Mutating a minibinder against an archaeal BrnT family toxin

The target is a BrnT family toxin from Archaea, or possibly one domain of it.

Target sequence: MPDWKNIKLLYGDNTLDHIARHRVSLSEVHNVFDGFFIPYRINVNGALRYFVLGESYGRVLVVILEPSGTNEMLLITAFDAPDSKKKLYRGKLKSE

Starting binder: DSESRFSEEIIRLVIRVLRRLGFRVISRRRGRDSLTLTVRDLNSENGEVGVVKIAWLDDPDGLIIFGEDNDVLAVIDLDEVRR

This is the structural model for those sequences.
């Protein structure tokens, strides 16, 4: 189980260009992990990834991560959460 | 339960979503916990062939469609689709 408070994000320029196509900055990704977020474990053809719901100043985001070492996470992509996931996140936040 | 988490109903739904996005499914490979579809990108100039991978998101029930180069093509909420 990852230590989510001490994760290290790994990324290259291609990844930053990719999330920029979704209008998401690296600082917005970092903001997700500075606040309330909900990681979901997903299996992509045998490979473990995380689907993380969080926010940057009210902007609800999905961040997709792949573990690559002890508490190291490869940033795969990030994008605006679809409406159903925004509702889920906000409901969980209210119960927080 | 059955051999695969990806029932024929789920696969048909994924195919329908991909068709709306301009992808035609050519073939499929289904394992117990995996689903891979070979697709033709009808939006591309030459009908380029690619691979998409489908993952479950268990809370709430949903599917994530991963395209080429780690792109996410769709996030499907099964609770809304099944209303």
């Amino acid at each position: 189980m990852p230590d989510w408070k001490n994760i290290k994000l790994l990324y290259g320029d291609n990844t930053l260009d990719h999330i920029a196509r979704h209008r998401v900055s690296l600082s917005e990704v970092h903001n997700v992990f500075d606040g309330f977020f909900i990681p979901y474990r997903i299996n992509v053809n045998g490979a473990l990834r995380y689907f993380v719901l969080g926010e940057s100043y009210g902007r609800v985001l999905v961040v997709i991560l792949e573990p690559s070492g002890t508490n190291e996470m490869l940033l795969i992509t990030a994008f605006d959460a679809p409406d159903s996931k925004k509702k889920l996140y906000r409901g969980k936040l209210k119960s927080e | 339960d059955s051999e695969s988490r990806f029932s024929e109903e789920i696969i048909r739904l994924v195919i329908r979503v991909l068709r709306r996005l301009g992808f035609r499914v050519i073939s499929r490979r289904r394992g117990r916990d995996s689903l891979t579809l070979t697709v033709r990108d009808l939006n591309s100039e030459n009908g380029e062939v690619g691979v998409v991978k489908i993952a479950w998101l268990d809370d709430p029930d949903g599917l994530i469609i991963f395209g080429e180069d780690n792109d996410v093509l769709a996030v499907i909420d099964l609770d809304e689709v099944r209303r």

All structures and effects described here are a structural model's predictions, plausible but unverified by experiment.

1. With binder Thr36 mutated to His and Trp56 to Pro, the binder is predicted to bind far less readily. Thr36 hydrogen-bonds to target Asn45 and Trp56 grazes target Ile42, but the variant has no reliable placement. Proline lacks a backbone NH and may disrupt its strand, though either mutation could be responsible. The starting binder remains the working design.

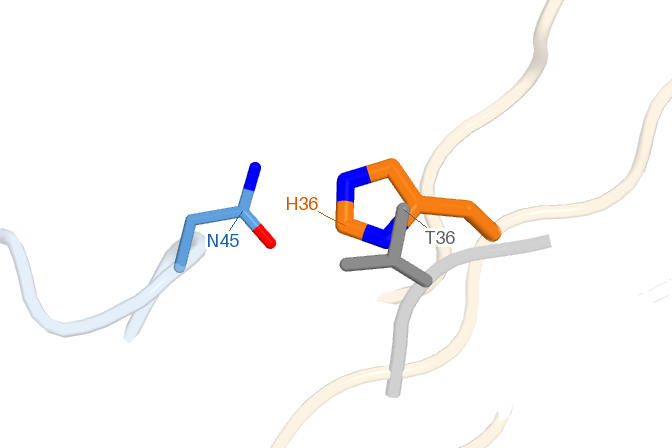
Binder Thr36 to His beside target Asn45, with the old side chain gray, the new one orange and target residues blue. Dashes in these pictures mark polar contacts in a single prediction; some don't hold up in repeat predictions, and the text doesn't count them.

2. According to the model, mutating binder Ala55 to Asp and Asp71 to Glu greatly decreases binding. Ala55 rests on target Val44, while Asp71 hydrogen-bonds to target His18. The variant cannot be positioned with confidence, perhaps because a charge at 55 suits a nonpolar neighbor poorly. Both mutations are dropped.

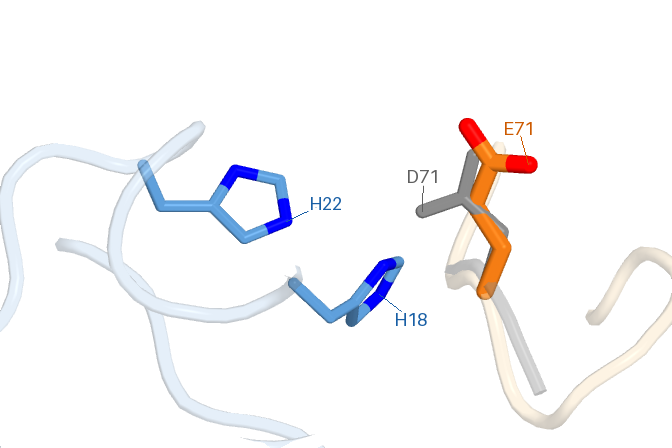
Binder Asp71 to Glu, overlaid on the working design's pose, with target His18 and His22.

3. If binder Ala55 and Trp56 both become Leu, the binder is expected to bind much worse. No dependable complex emerges. Leucine matches the greasy character of target Val44 and Ile42, so the trouble may be too much bulk at 55, although the change at 56 could contribute. Neither is kept.

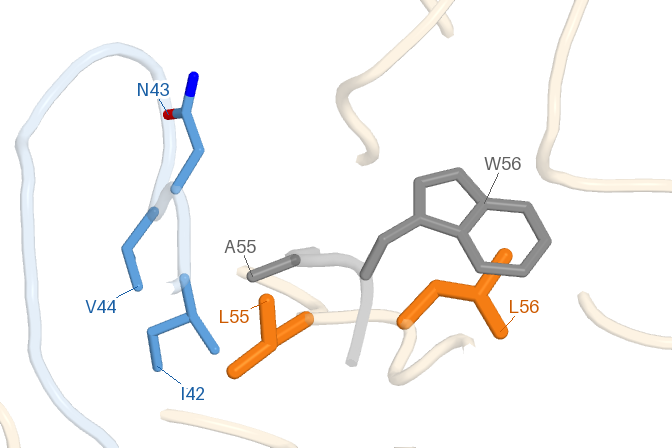
Binder Ala55 to Leu and Trp56 to Leu, with target Ile42, Asn43 and Val44.

4. Against the working design, mutating binder Lys53 to Arg, Ala55 to Gly and Val72 to Leu is predicted to give a poorer binder. Lys53 lies against target Val44 and Asn45, whereas Arg53 sits near target Arg49, where like charges may repel. Gly55 only brushes Val44, and Leu72 adds target His22 to its Phe79 contact. The backbones of binder Leu35 and Trp56 gain hydrogen bonds to target Asn45 and Asn43, and binder Asp71 forms a salt bridge with target Arg21. However, binder Phe66 and Asp77 lose packing on target Ile42 and Ser84, respectively. The variant is discarded.

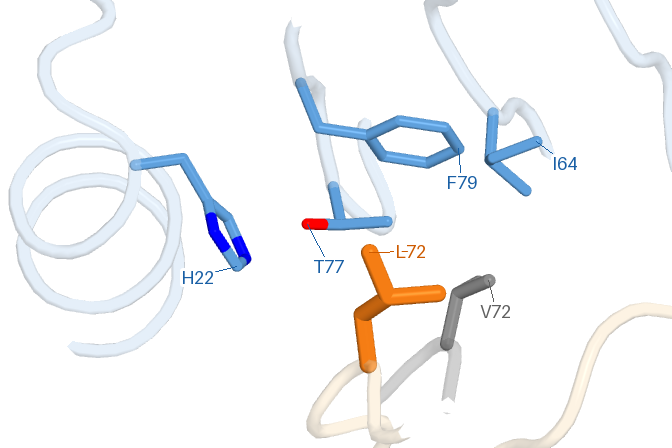
Binder Val72 to Leu, with target His22, Ile64, Thr77 and Phe79.

5. With binder Leu35 mutated to Ala, Asp59 to Glu and Phe66 to Leu, predicted binding falls sharply. Leu35 skims target Asn45, Asp59 leans on target Tyr40, and Phe66 covers target Ile42, Val44 and Ile64. The variant finds no convincing pose, possibly because leucine cannot fill that broad hydrophobic patch. It is set aside.

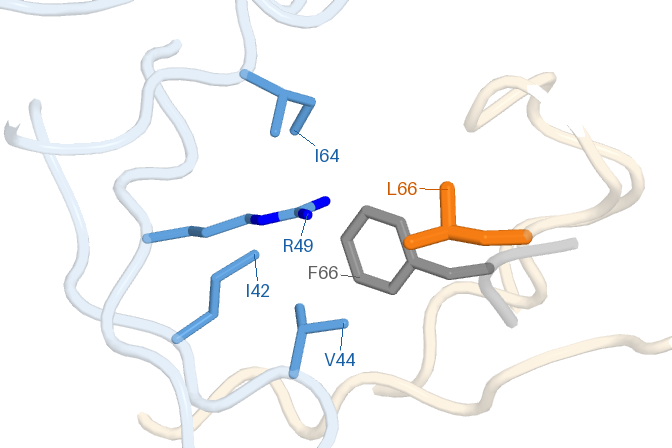
Binder Phe66 to Leu, with target Ile42, Val44, Arg49 and Ile64.

6. According to the model, binder Trp56 to Tyr leaves binding essentially unaffected. Either residue only grazes target Ile42, so the choice of ring seems to matter little. The working design keeps Trp56.

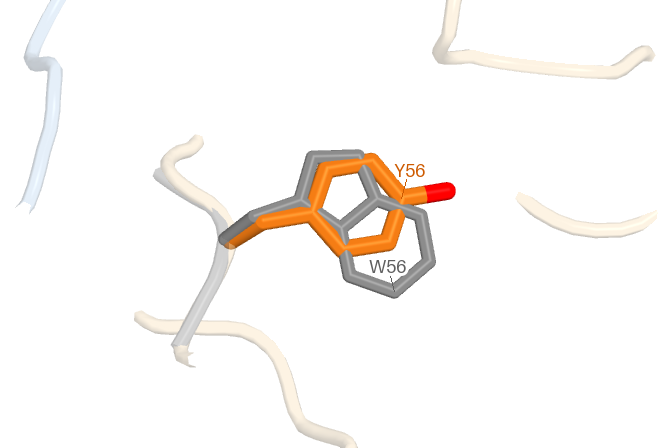
Binder Trp56 to Tyr, with no target residue close enough to draw.

7. If binder Leu35 becomes Ile and Asp71 becomes Trp, the binder is expected to bind much worse. Its placement turns uncertain. A bulky indole may fit poorly where aspartate hydrogen-bonds to target His18, but the altered branching at 35, near target Asn45, could also matter. Both mutations are dropped.

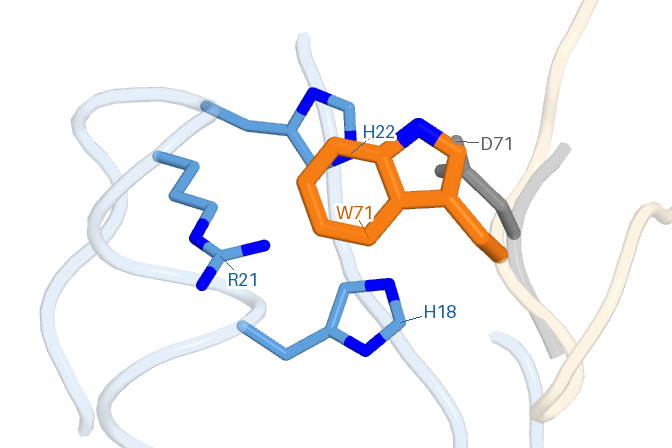
Binder Asp71 to Trp, with target His18, Arg21 and His22.

8. Against the working design, binder Thr36 to Gln with Val72 to Ile is predicted to make a far poorer binder. Gln36 preserves the hydrogen bond to target Asn45, and Ile72 touches target Thr77 as well as Phe79. Binder Ala55 gains packing on target Ile42, and binder Asp59 a salt bridge with target Lys92. These contacts do not explain the decline. Neither mutation is kept.

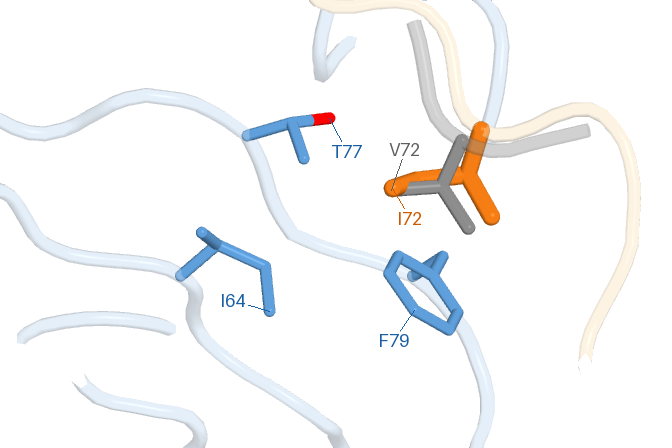
Binder Val72 to Ile, with target Ile64, Thr77 and Phe79.

9. With binder Asp59 mutated to Met, Phe66 to Gln and Asp71 to Ser, the binder is predicted to bind far less readily. The model cannot settle on a complex. Polar glutamine is probably a poor cover for target Ile42, Val44 and Ile64, though the contacts of 59 with target Tyr40 and 71 with target His18 are also at stake. The variant is discarded.

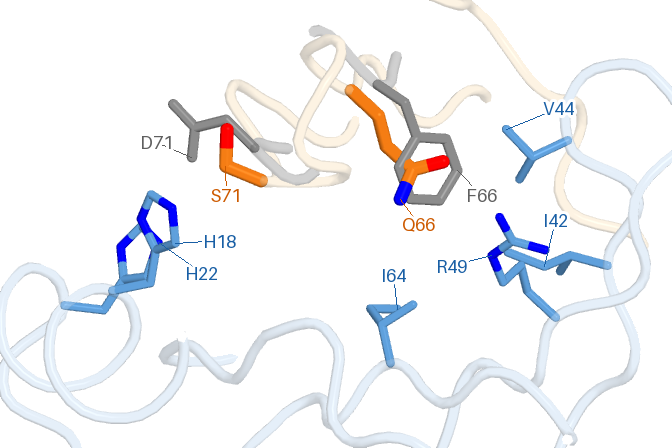
Binder Phe66 to Gln and Asp71 to Ser, with target His18, His22, Ile42, Val44, Arg49 and Ile64.

10. According to the model, mutating binder Ala55 to Gly and Asp59 to Glu increases binding. Both positions now touch the target only lightly, Gly55 along Ile42 to Val44 and Glu59 at Tyr40. As in variant 4, which also has Gly55, the backbones of binder Leu35 and Trp56 hydrogen-bond to target Asn45 and Asn43. Removing the methyl may let the strands approach and pair, though neither mutation is tested alone. Binder Val75 gains target Phe51, while binder Lys53 and Asp77 lose packing on target Asn45 and Ser84. This becomes the working design.

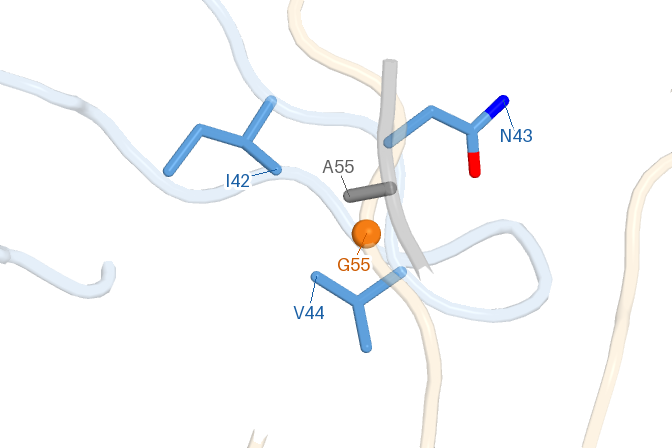
Binder Ala55 to Gly, with target Ile42, Asn43 and Val44.

11. If binder Glu59 becomes Ala and Pro60 becomes Tyr, the binder is expected to bind worse. Ala59 skims target Tyr40 much as glutamate does. Tyr60 retains proline's contacts with target Lys85 and Leu88 but loses Tyr40, suggesting that the compact, rigid proline suits this loop better. Neither mutation is kept.

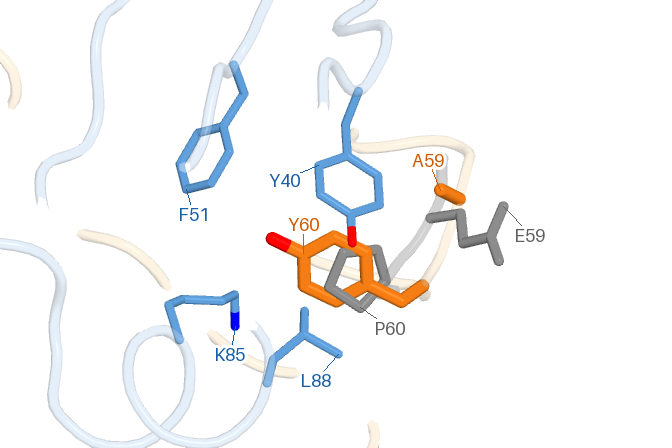
Binder Pro60 to Tyr and Glu59 to Ala, with target Tyr40, Phe51, Lys85 and Leu88.

12. Against the working design, binder Leu57 to Met is predicted to give a better binder. This strand position keeps target Phe51 and trades Tyr40 for Ile42. Binder Trp56 also settles against target Asn43, and binder Asp77 regains packing on target Ser84. Flexible, unbranched methionine probably adapts better to this hydrophobic surface. Met57 joins the working design.

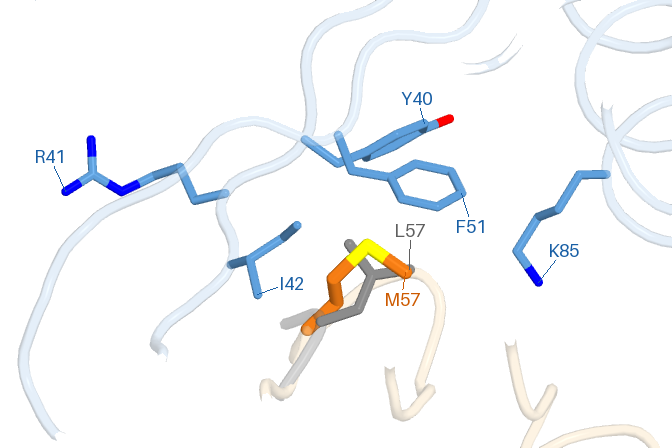
Binder Leu57 to Met, with target Tyr40, Arg41, Ile42, Phe51 and Lys85.

13. With binder Glu80 mutated to Asp, the binder is predicted to bind about as before. Shortening this helix residue removes a glancing contact with target Ser84, and binder Asp77 loses its hydrogen bond and packing there too. Ser84 therefore seems a minor anchor. Glu80 stays.

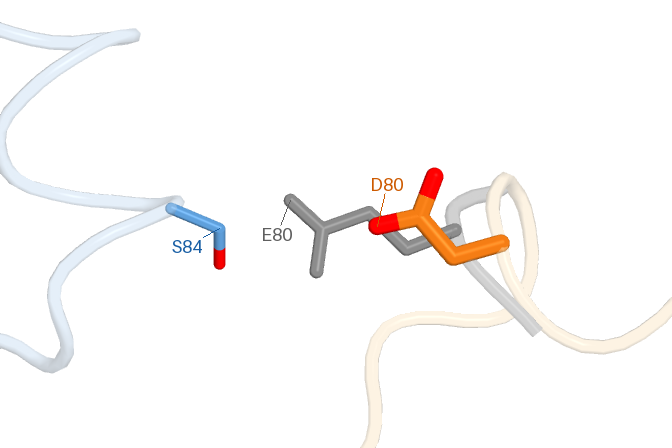
Binder Glu80 to Asp, with target Ser84.

14. According to the model, mutating binder Asp33 to Thr, Glu59 to Tyr and Phe66 to Ala greatly decreases binding. No trustworthy pose remains. Loop residues Asp33 and Glu59 contact the target only marginally, whereas Phe66 spans target Ile42, Val44, Arg49 and Ile64, making the lost ring the likeliest cause. The variant is set aside.

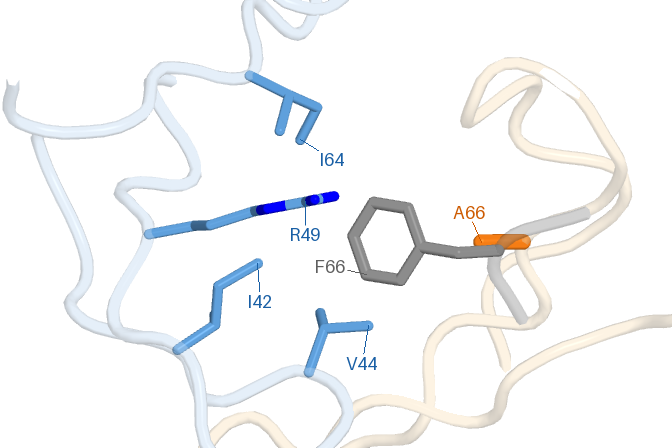
Binder Phe66 to Ala, with target Ile42, Val44, Arg49 and Ile64.

15. If binder Ser34 becomes Asn, Leu35 becomes Val and Ile54 becomes His, the binder is expected to bind much worse. Ser34 and the Leu35 backbone engage target Asn45, and Ile54 brushes target Asn43 to Asn45. The variant cannot be reliably placed; the new side chains may disturb the binder strands that meet this edge of the target. None is kept.

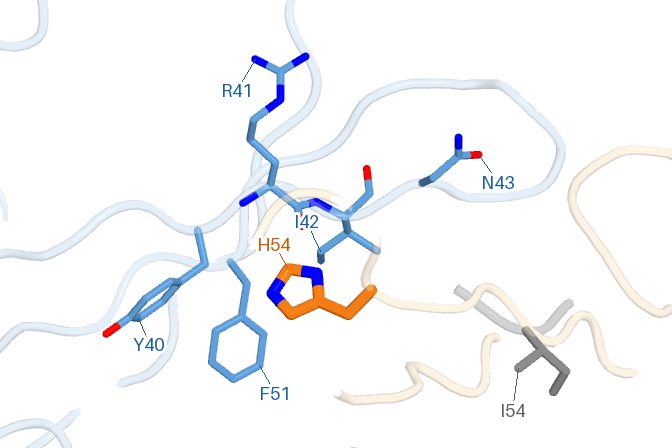
Binder Ile54 to His, overlaid on the working design's pose, with target Tyr40, Arg41, Ile42, Asn43 and Phe51.

16. Against the working design, binder Asp71 to Gln with Val72 to Leu is predicted to leave a poorer binder. Gln71 gives up a faint contact with target His22, and Leu72 keeps target Phe79 but loses Thr77. Binder Phe66, Val75 and Asp77 lose packing on target Ile42, Phe51 and Ser84, respectively, so the larger residues may unsettle the neighboring fit. Both are dropped.

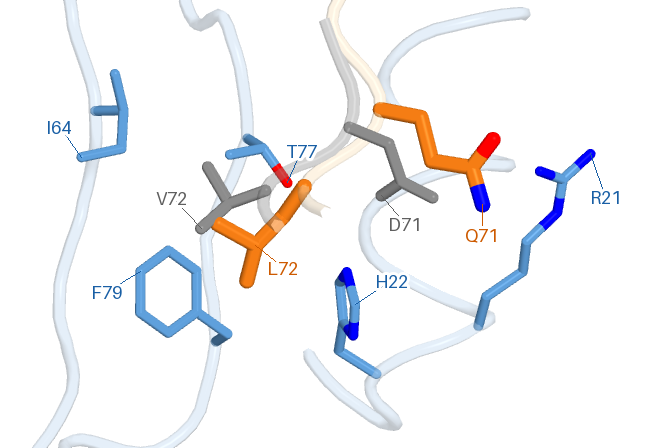
Binder Val72 to Leu and Asp71 to Gln, with target Arg21, His22, Ile64, Thr77 and Phe79.

17. With binder Gly47 mutated to Tyr, Trp56 to Tyr and Asp61 to Glu, the binder is predicted to bind more readily. Loop positions 47 and 61 make no lasting target contact before or after. Tyr56 keeps the backbone hydrogen bond to target Asn43 but no longer packs against it, and binder Met57 gains target Tyr40. The contacts do not reveal which mutation helps, and Tyr56 alone is neutral in variant 6. All three are kept.

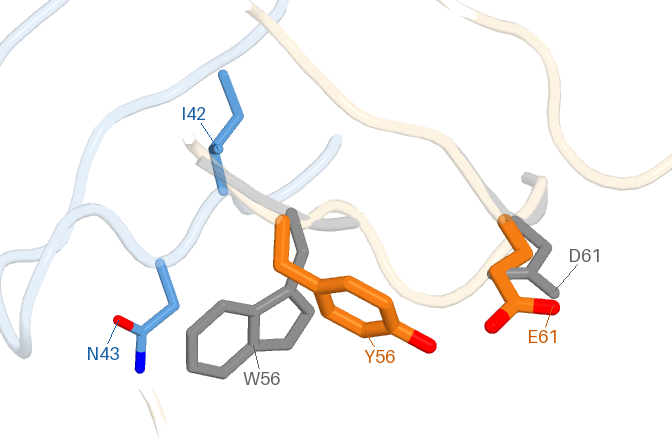
Binder Trp56 to Tyr and Asp61 to Glu, with target Ile42 and Asn43.

Variant 17 is the best design overall, with a confidently modelled interface and far better predicted binding than the start. It carries Gly47 to Tyr, Ala55 to Gly, Trp56 to Tyr, Leu57 to Met, Asp59 to Glu and Asp61 to Glu.

Final binder: DSESRFSEEIIRLVIRVLRRLGFRVISRRRGRDSLTLTVRDLNSENYEVGVVKIGYMDEPEGLIIFGEDNDVLAVIDLDEVRR

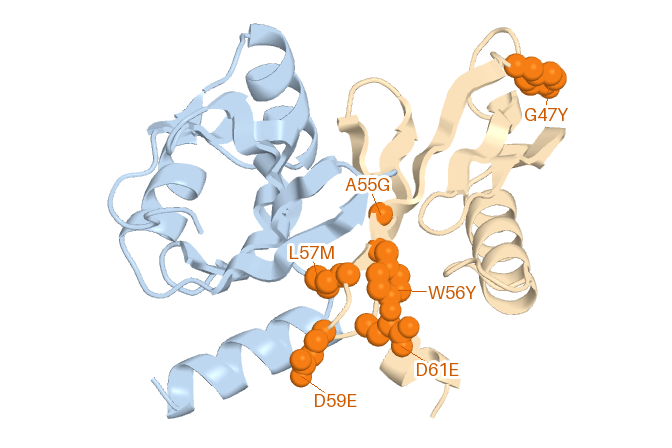
The final complex, with the target pale blue, the binder pale orange and side chains that differ from the start as orange spheres.

The predictions favor a binder that hydrogen-bonds its backbone to target Asn43 and Asn45, with glycine at binder position 55 apparently making room. They also favor nonpolar cover for the target's strands: binder Met57 on Tyr40 and Phe51, Ile64 on Ile42 and Phe51, Phe66 on Val44 and Ile64, and compact Val72 and Val75 on Phe79. Binder Pro60 suits target Tyr40 and Leu88. Polar partners complete the interface, with binder Thr36 at target Asn45, Asn70 at Arg49, the Asp69 backbone at His18, and Asp77 at Ser84 and Lys85.

The predictions disfavor bulk or charge at binder position 55, arginine at 53 near target Arg49, larger residues at 60 or 72, and replacing Leu35, Thr36, Phe66 or Asp71. These cautions are tentative, since each comes from variants carrying several mutations; Met57 is the only predicted gain traced to a single change.